# Editing a nanobody against a viral minor tail protein

The target was a viral minor tail protein, with this sequence: MSVSINIGHTPNYATVYVGSLRLEFSYQTVIAFYGPDDSAVSVNAWGPTTGKHLNRVDGGDKANRVERDEFTRRLDAQLSKIGLS

The starting nanobody, numbered sequentially rather than by an antibody scheme: EVQLVESGGGLVQPGGSLRLSCAASDYTYITLAMGWYRQAPGKGREFVAAIYLEGSTRYADSVKGRFTISRDNSKNTVYLQMNSLRAEDTAVYYCAALLITIRVELYWGQGTQVTVSS

Folding the sequences together gives this model.
Amino acid sequence: MSVSINIGHTPNYATVYVGSLRLEFSYQTVIAFYGPDDSAVSVNAWGPTTGKHLNRVDGGDKANRVERDEFTRRLDAQLSKIGLS
Amino acid sequence: EVQLVESGGGLVQPGGSLRLSCAASDYTYITLAMGWYRQAPGKGREFVAAIYLEGSTRYADSVKGRFTISRDNSKNTVYLQMNSLRAEDTAVYYCAALLITIRVELYWGQGTQVTVSS
Repeated sequence: MSVSINIGHTPNYATVYVGSLRLEFSYQTVIAFYGPDDSAVSVNAWGPTTGKHLNRVDGGDKANRVERDEFTRRLDAQLSKIGLS
Repeated sequence: EVQLVESGGGLVQPGGSLRLSCAASDYTYITLAMGWYRQAPGKGREFVAAIYLEGSTRYADSVKGRFTISRDNSKNTVYLQMNSLRAEDTAVYYCAALLITIRVELYWGQGTQVTVSS
């Protein structure tokens, strides 16, 4: 299973690929995922810096963001599909 | 809570060697990847080397043949052996780890300074 961690000029933001799953990190936390058959962007449960990271991810489309409990459940399902849970 | 602790930085002359260590504080997780990034003054943070769950490694072109990443799975520790050091290797070196704990998380260490100077 391939893994890559990609960081650019945006502080505390990273894009991570784990096999077919793409993850967007703010600090140490996944704020968006794009998996084999599901994807989601989290609501902002943190502060303004994570808000900027989220806006980078989805262009500020707050209406389609997912509450943390549902986001986490769906992310865990995608991790399971690629053999990591 | 997982903490990454880097060590092994310091001042060294060109052509010298240093060995960086990064130890993770908790043994109850799966390590998908661990690696090293560096940041020189006034520059962005750049990739140096990584080691992955399956044991494969990657290196930035600028360090290939001079740096070697390795892992001691019994201690959840990753090492960066840096040989033939050059002035351009001067930077703060950060450890990064992609871990599965309760969920997938990306951790960074606080950084260790490496200075290559005559």

Every structure and binding outcome here came from computation rather than experiment.

## 1. I100V and L106I

It seemed that I100V and L106I, placed together in the starting nanobody, were unfavorable to predicted binding. Both edits exchanged one aliphatic side chain for another in CDR3. Neither the start nor this candidate could be placed reliably on the target, so contacts offered no explanation.

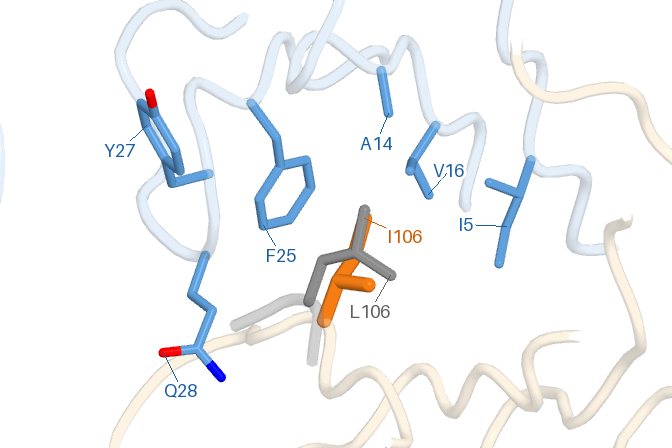
L106I is shown with the old side chain in gray, the new one in orange, and target residues including I5, F25 and Q28 in blue. In every panel, a dashed line is a polar contact in that particular model; only those that persist from model to model count as bonds in the text.

## 2. V104S and Y107S

Under V104S and Y107S, the predicted affinity moved downward. Small, polar serines replaced two larger CDR3 side chains, removing nonpolar surface, but the binding arrangement remained uncertain. The start stayed the current lead.

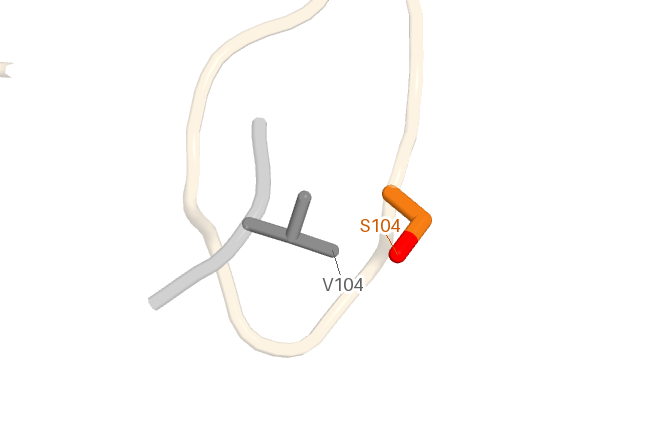
V104S is shown with the old binder laid onto the new pose and no target residue near enough to draw.

## 3. I100L

For I100L alone, the direction of predicted binding was downward. This edit merely moved a branch point in a CDR3 side chain. With no dependable complex before or after, the reason was unclear, and we kept the start.

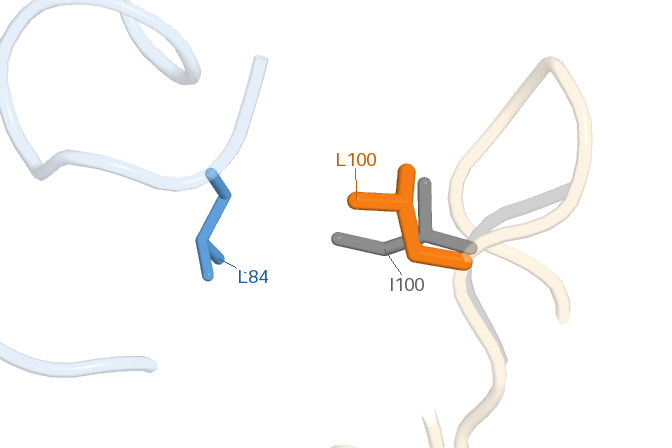
I100L is shown with target L84.

## 4. L106F

In simulations of the complex, the L106F candidate was predicted to bind less favorably than the current lead. An aromatic ring in CDR3 added bulk without settling the nanobody on the target, leaving no trustworthy contacts to interpret. The start again remained in place.

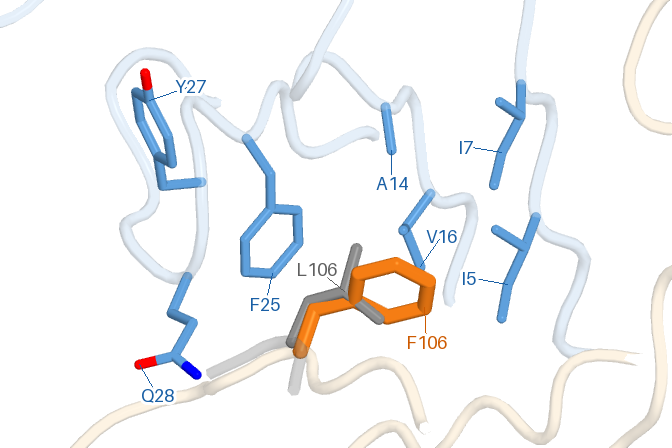
L106F is shown among target residues including I5, F25 and Q28.

## 5. L32Y, E54G and I100L

Against the current lead, the candidate with L32Y, E54G and I100L was predicted to bind more strongly. Now we had a credible complex. The binder's Y32, in CDR1, lay against target V3 and L84 and hydrogen-bonded to the backbone of target M1. Its L100 met target V18, while G54, in CDR2, made no lasting contact.

Tyrosine offers both a broad ring and a hydroxyl, which may have suited this spot. Yet no single edit could take the credit, and I100L alone had fared worse. All three were carried forward.

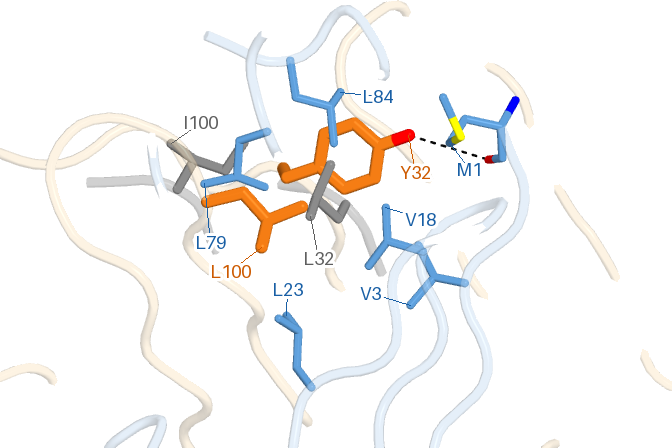
L32Y and I100L are shown with target residues including M1, V3, V18 and L84.

## 6. G35L

What G35L did to predicted binding was improve it greatly. Glycine at this CDR1 position had made no steady contact, whereas leucine reached target I5. Glycine has no side chain to offer, so leucine probably filled empty space beside a hydrophobic partner. This candidate became the current lead.

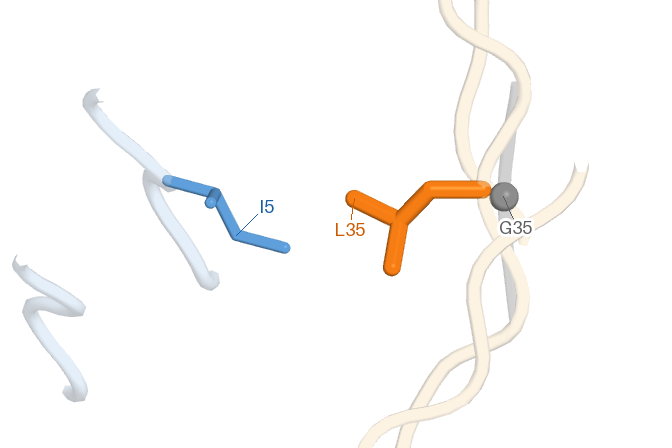
G35L is shown with target I5.

## 7. Y32R and V104A

It seemed that Y32R and V104A, placed in the current lead, were highly unfavorable to predicted binding. The binder's Y32 had touched target M1, V3 and L84, and its V104 had nestled against target F25, V30 and L75. Afterward, the complex was no longer well defined. Either a charge amid nonpolar neighbors or a shortened hydrophobic contact could have been responsible, and both edits were dropped.

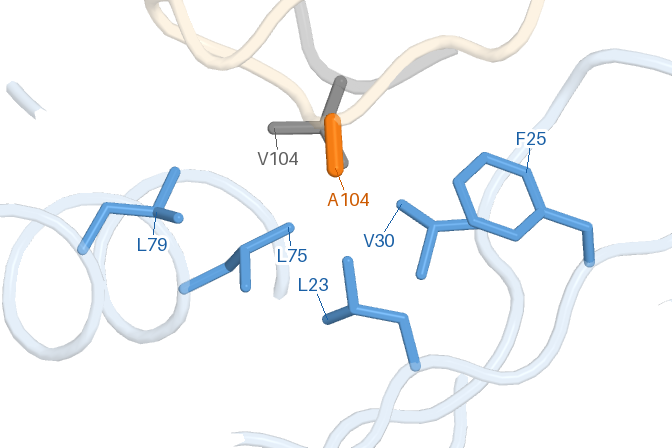
V104A is shown with target residues including F25, V30 and L75.

## 8. Y29F and Y52V

Under Y29F and Y52V, the predicted affinity moved upward. Binder position 29, in CDR1, had no persistent contact either way. In CDR2, Y52 had rested against target S2 and V3 and hydrogen-bonded to the V3 backbone, whereas V52 only grazed target M1 and V3.

The new contacts lay elsewhere. Binder A33 met target V3, and framework residues Q39 and K43 formed hydrogen bonds with target H9. Perhaps the smaller residue let the nanobody sit differently, though the edits were never separated. Both joined the current lead.

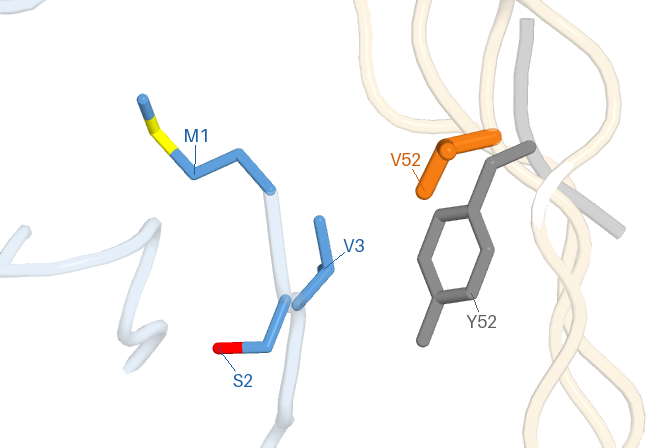
Y52V is shown with target M1, S2 and V3.

## 9. A33W

For A33W, the direction of predicted binding was sharply downward. Tryptophan at this CDR1 position touched target V3, just as alanine had. However, binder Y32 lost target V3 and L84, and binder R58 lost its hydrogen bond to the V3 backbone. The large ring system apparently displaced useful contacts nearby, and alanine stayed.

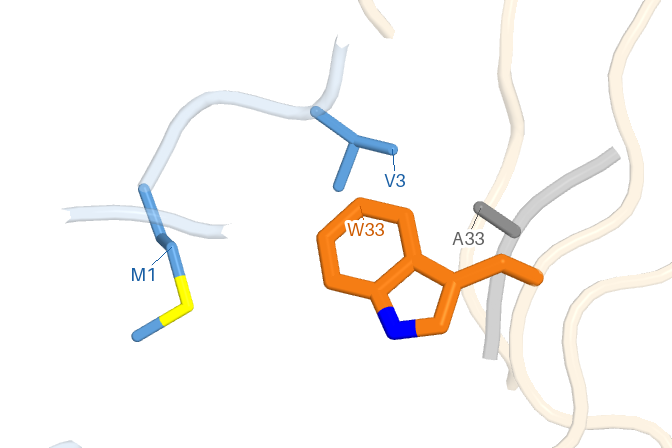
A33W is shown with target M1 and V3.

## 10. L100W and L106P

In simulations, the candidate with L100W and L106P was predicted to bind far less favorably than the current lead. Binder L100 had touched target V18. Binder L106 had rested on target I5 and F25 and shared a backbone hydrogen bond with target Q28.

The candidate had no reliable placement and was discarded. Proline lacks an amide hydrogen and restricts the backbone, so it may have disrupted that pairing, while tryptophan may have been too large.

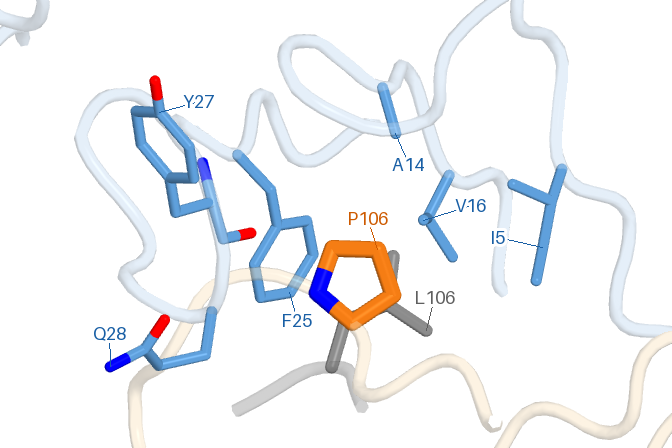
L106P is shown with the variant laid onto the earlier pose, near target residues including I5, F25 and Q28.

## 11. Y32F and V104T

Against the current lead, Y32F with V104T gave weaker predicted binding. Binder F32 retained target V3 and L84 and added M1 and V18, while binder T104 retained target F25, V30 and L75. Binder L100 also reached target L79.

At the framework, though, Q39 and K43 lost their bonds to target H9, and R45 lost target P11. Those losses, or threonine's hydroxyl in a nonpolar patch, might have outweighed the additions. Neither edit was kept.

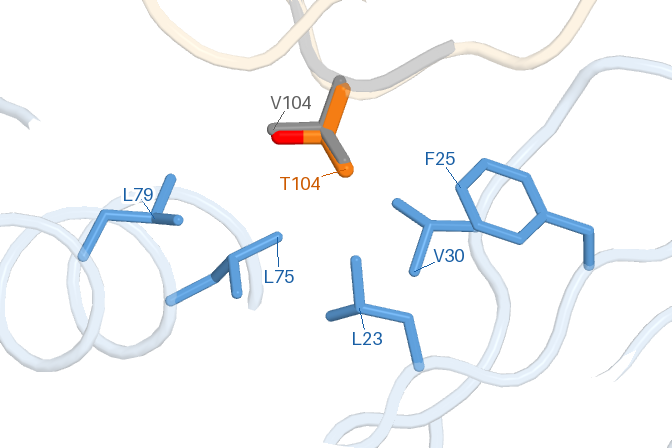
V104T is shown with target residues including F25, V30 and L75.

## 12. L35Y

What L35Y did to predicted binding was reduce it greatly. Tyrosine spread beyond leucine's partner, target I5, onto V3 and S4, and binder Y37 and V52 gained contacts too. But binder A33 lost target V3, and the framework bonds to target H9 vanished. Since leucine had beaten glycine here, the site appeared to suit a medium-sized side chain. Leucine stayed.

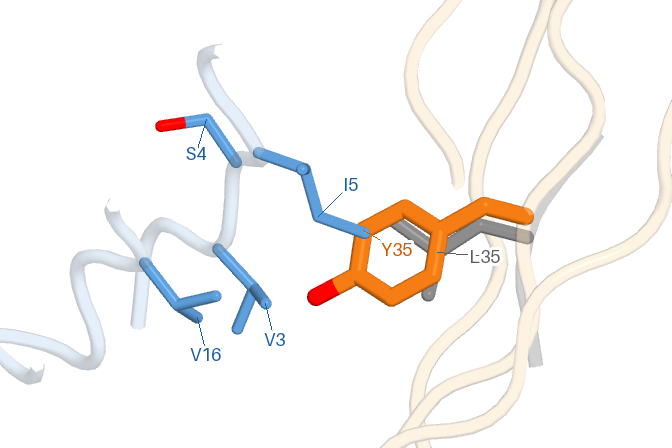
L35Y is shown with target V3, S4, I5 and V16.

## 13. R58E, V104G and Y107D

It seemed that R58E, V104G and Y107D together were very unfavorable to predicted binding. Binder R58, in CDR2, had hydrogen-bonded to the target's V3 backbone, V104 had occupied its hydrophobic patch, and Y107 had leaned on target Q28. The model could no longer position the nanobody with confidence. A reversed charge, a missing side chain or a lost ring could each have contributed, and none was retained.

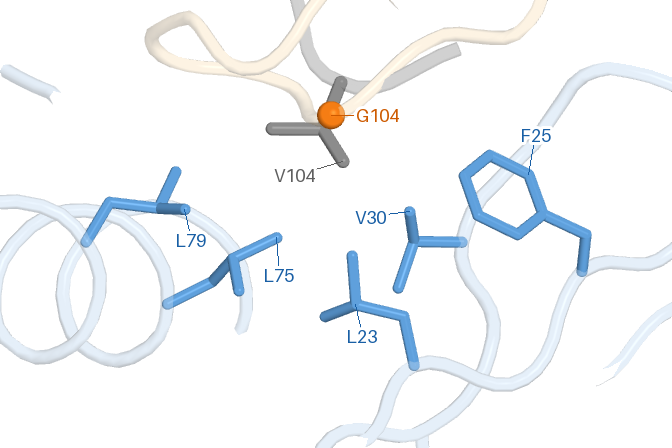
V104G is shown with target residues including F25, V30 and L75.

## 14. L106Y and Y107F

Under L106Y and Y107F, the predicted affinity fell steeply. The old binder residues had engaged target I5, F25 and Q28, but the new pair gave no dependable complex. Tyrosine may have crowded the space leucine occupied, although losing the hydroxyl at binder position 107 could also have mattered. The current lead stood.

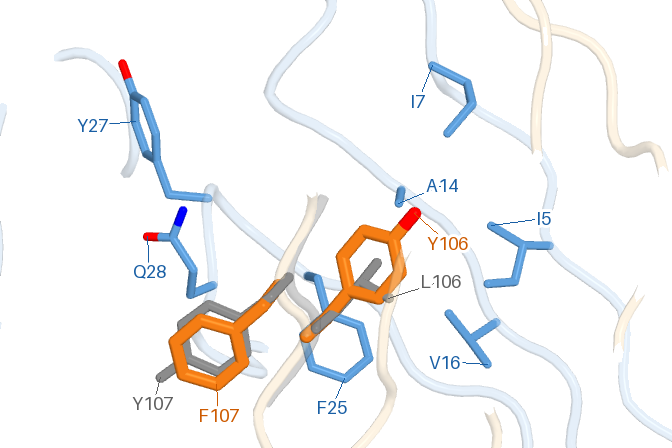
L106Y and Y107F are shown with target residues including I5, F25 and Q28.

## 15. L106V

For L106V, the direction of predicted binding was steeply downward. Valine kept target F25 and the backbone bond with target Q28, and also leaned on Q28, but no longer reached target I5. Binder Y37 lost both its packing and its hydrogen bond with I5, and binder Q39 lost target H9.

New contacts from binder Y37, F47 and V52 evidently did not compensate. This isolated edit suggested that leucine's reach mattered, and leucine remained.

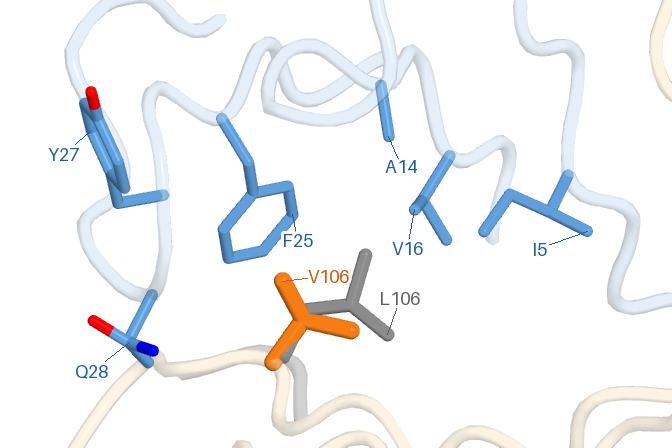
L106V is shown with target residues including I5, F25 and Q28.

## 16. L98F and L100Y

In simulations, the candidate with L98F and L100Y was predicted to bind much less favorably than the current lead. In CDR3, L98 had bridged target V3, V16 and F25, while L100 had covered target V18. With aromatic rings at both positions, no convincing arrangement emerged. One or both may have been too bulky, and we kept the leucines.

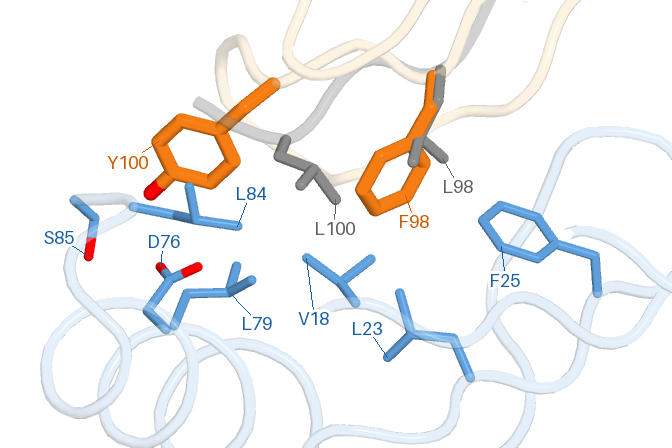
L98F and L100Y are shown with target residues including V18, F25 and L79.

## 17. Y107R

Against the current lead, Y107R was predicted to bind far more weakly. The binder's tyrosine had rested against target Q28, and with arginine the whole placement became uncertain. A flexible, charged chain may have been a poor substitute for a flat ring, though that modest contact hardly explained so large a loss. Tyrosine stayed.

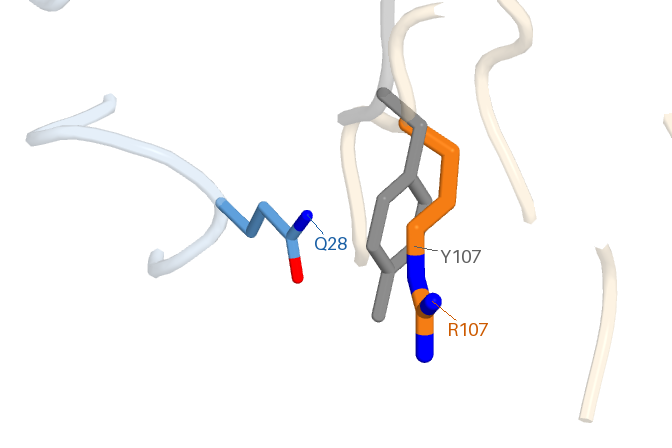
Y107R is shown with target Q28.

## 18. Y32L and T101G

What Y32L and T101G did to predicted binding was reduce it sharply. Binder Y32 had spanned target V3 and L84, while T101, in CDR3, had only brushed L84. The candidate lacked a trustworthy complex and was set aside. Leucine may have covered too little surface, or glycine may have loosened the loop.

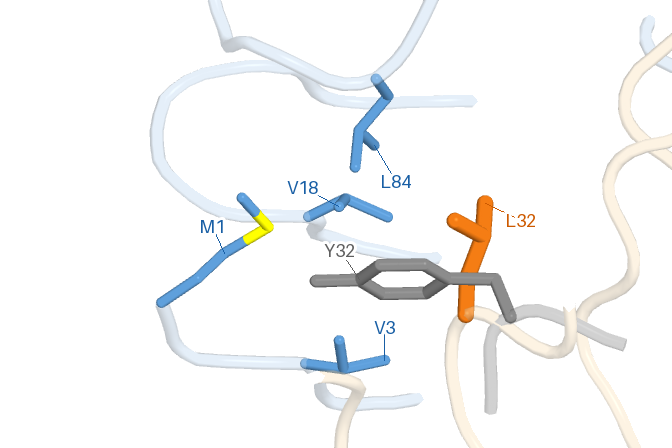
Y32L is shown with target M1, V3, V18 and L84.

## 19. Y32L and S56G

It seemed that Y32L and S56G, placed in the current lead, were strongly unfavorable to predicted binding. Again the complex became uncertain, and the edits were dropped. Binder S56, in CDR2, had made no lasting contact, so suspicion fell on the shared loss of the Y32 ring from target V3 and L84. Still, Y32L was never tested alone.

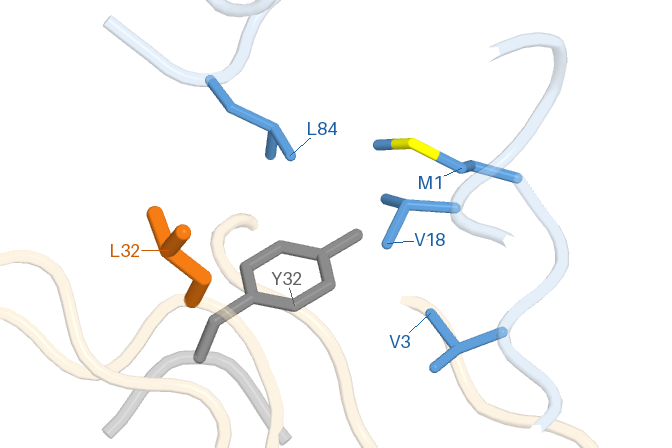
Y32L is shown with target M1, V3, V18 and L84.

## What the predictions favored

The best design was candidate 8, carrying Y29F, L32Y, G35L, Y52V, E54G and I100L. It had a confidently modelled interface and far better predicted binding than the start.

Its sequence was: EVQLVESGGGLVQPGGSLRLSCAASDYTFITYAMLWYRQAPGKGREFVAAIVLGGSTRYADSVKGRFTISRDNSKNTVYLQMNSLRAEDTAVYYCAALLLTIRVELYWGQGTQVTVSS

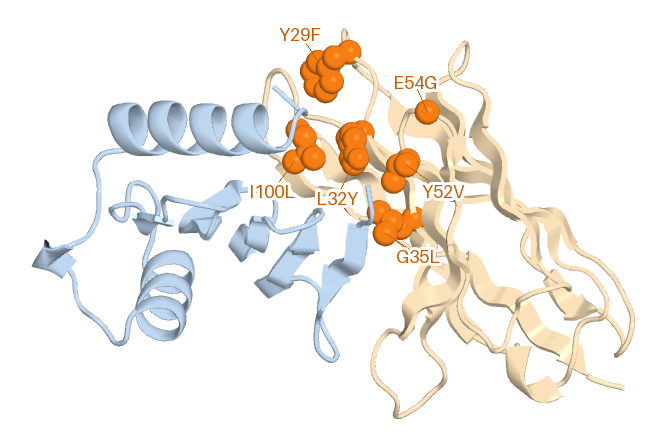
The final complex is shown with the target in pale blue, the binder in pale orange, and side chains differing from the start as orange spheres.

The predictions favored medium-sized aliphatic side chains against the target's hydrophobic strands. Binder L35 covered target I5, L98 met V3, V16 and F25, L100 met V18, and L106 spanned I5 and F25. Binder V104 fitted against target F25, V30 and L75. The preferred design also had tyrosines at binder positions 32 and 107, against target V3 and L84 and target Q28 respectively, and a small alanine at 33.

Hydrogen bonds largely involved the target's backbone, linking binder R58 to V3, Y37 to I5, Q39 to H9 and L106 to Q28. The framework contributed further, with K43 bonding to target H9, and R45 and W108 lying against target I7 and P11.

The clearest things to avoid were large rings at binder positions 33 and 35, a shorter chain at 106, and arginine at 107. Combined edits also cautioned against aromatics at 98 and 100, smaller or polar residues at 104, and replacing Y32. Above all, the predictions favored filling space without disturbing the rest of the interface, since extra local contacts repeatedly came with losses elsewhere.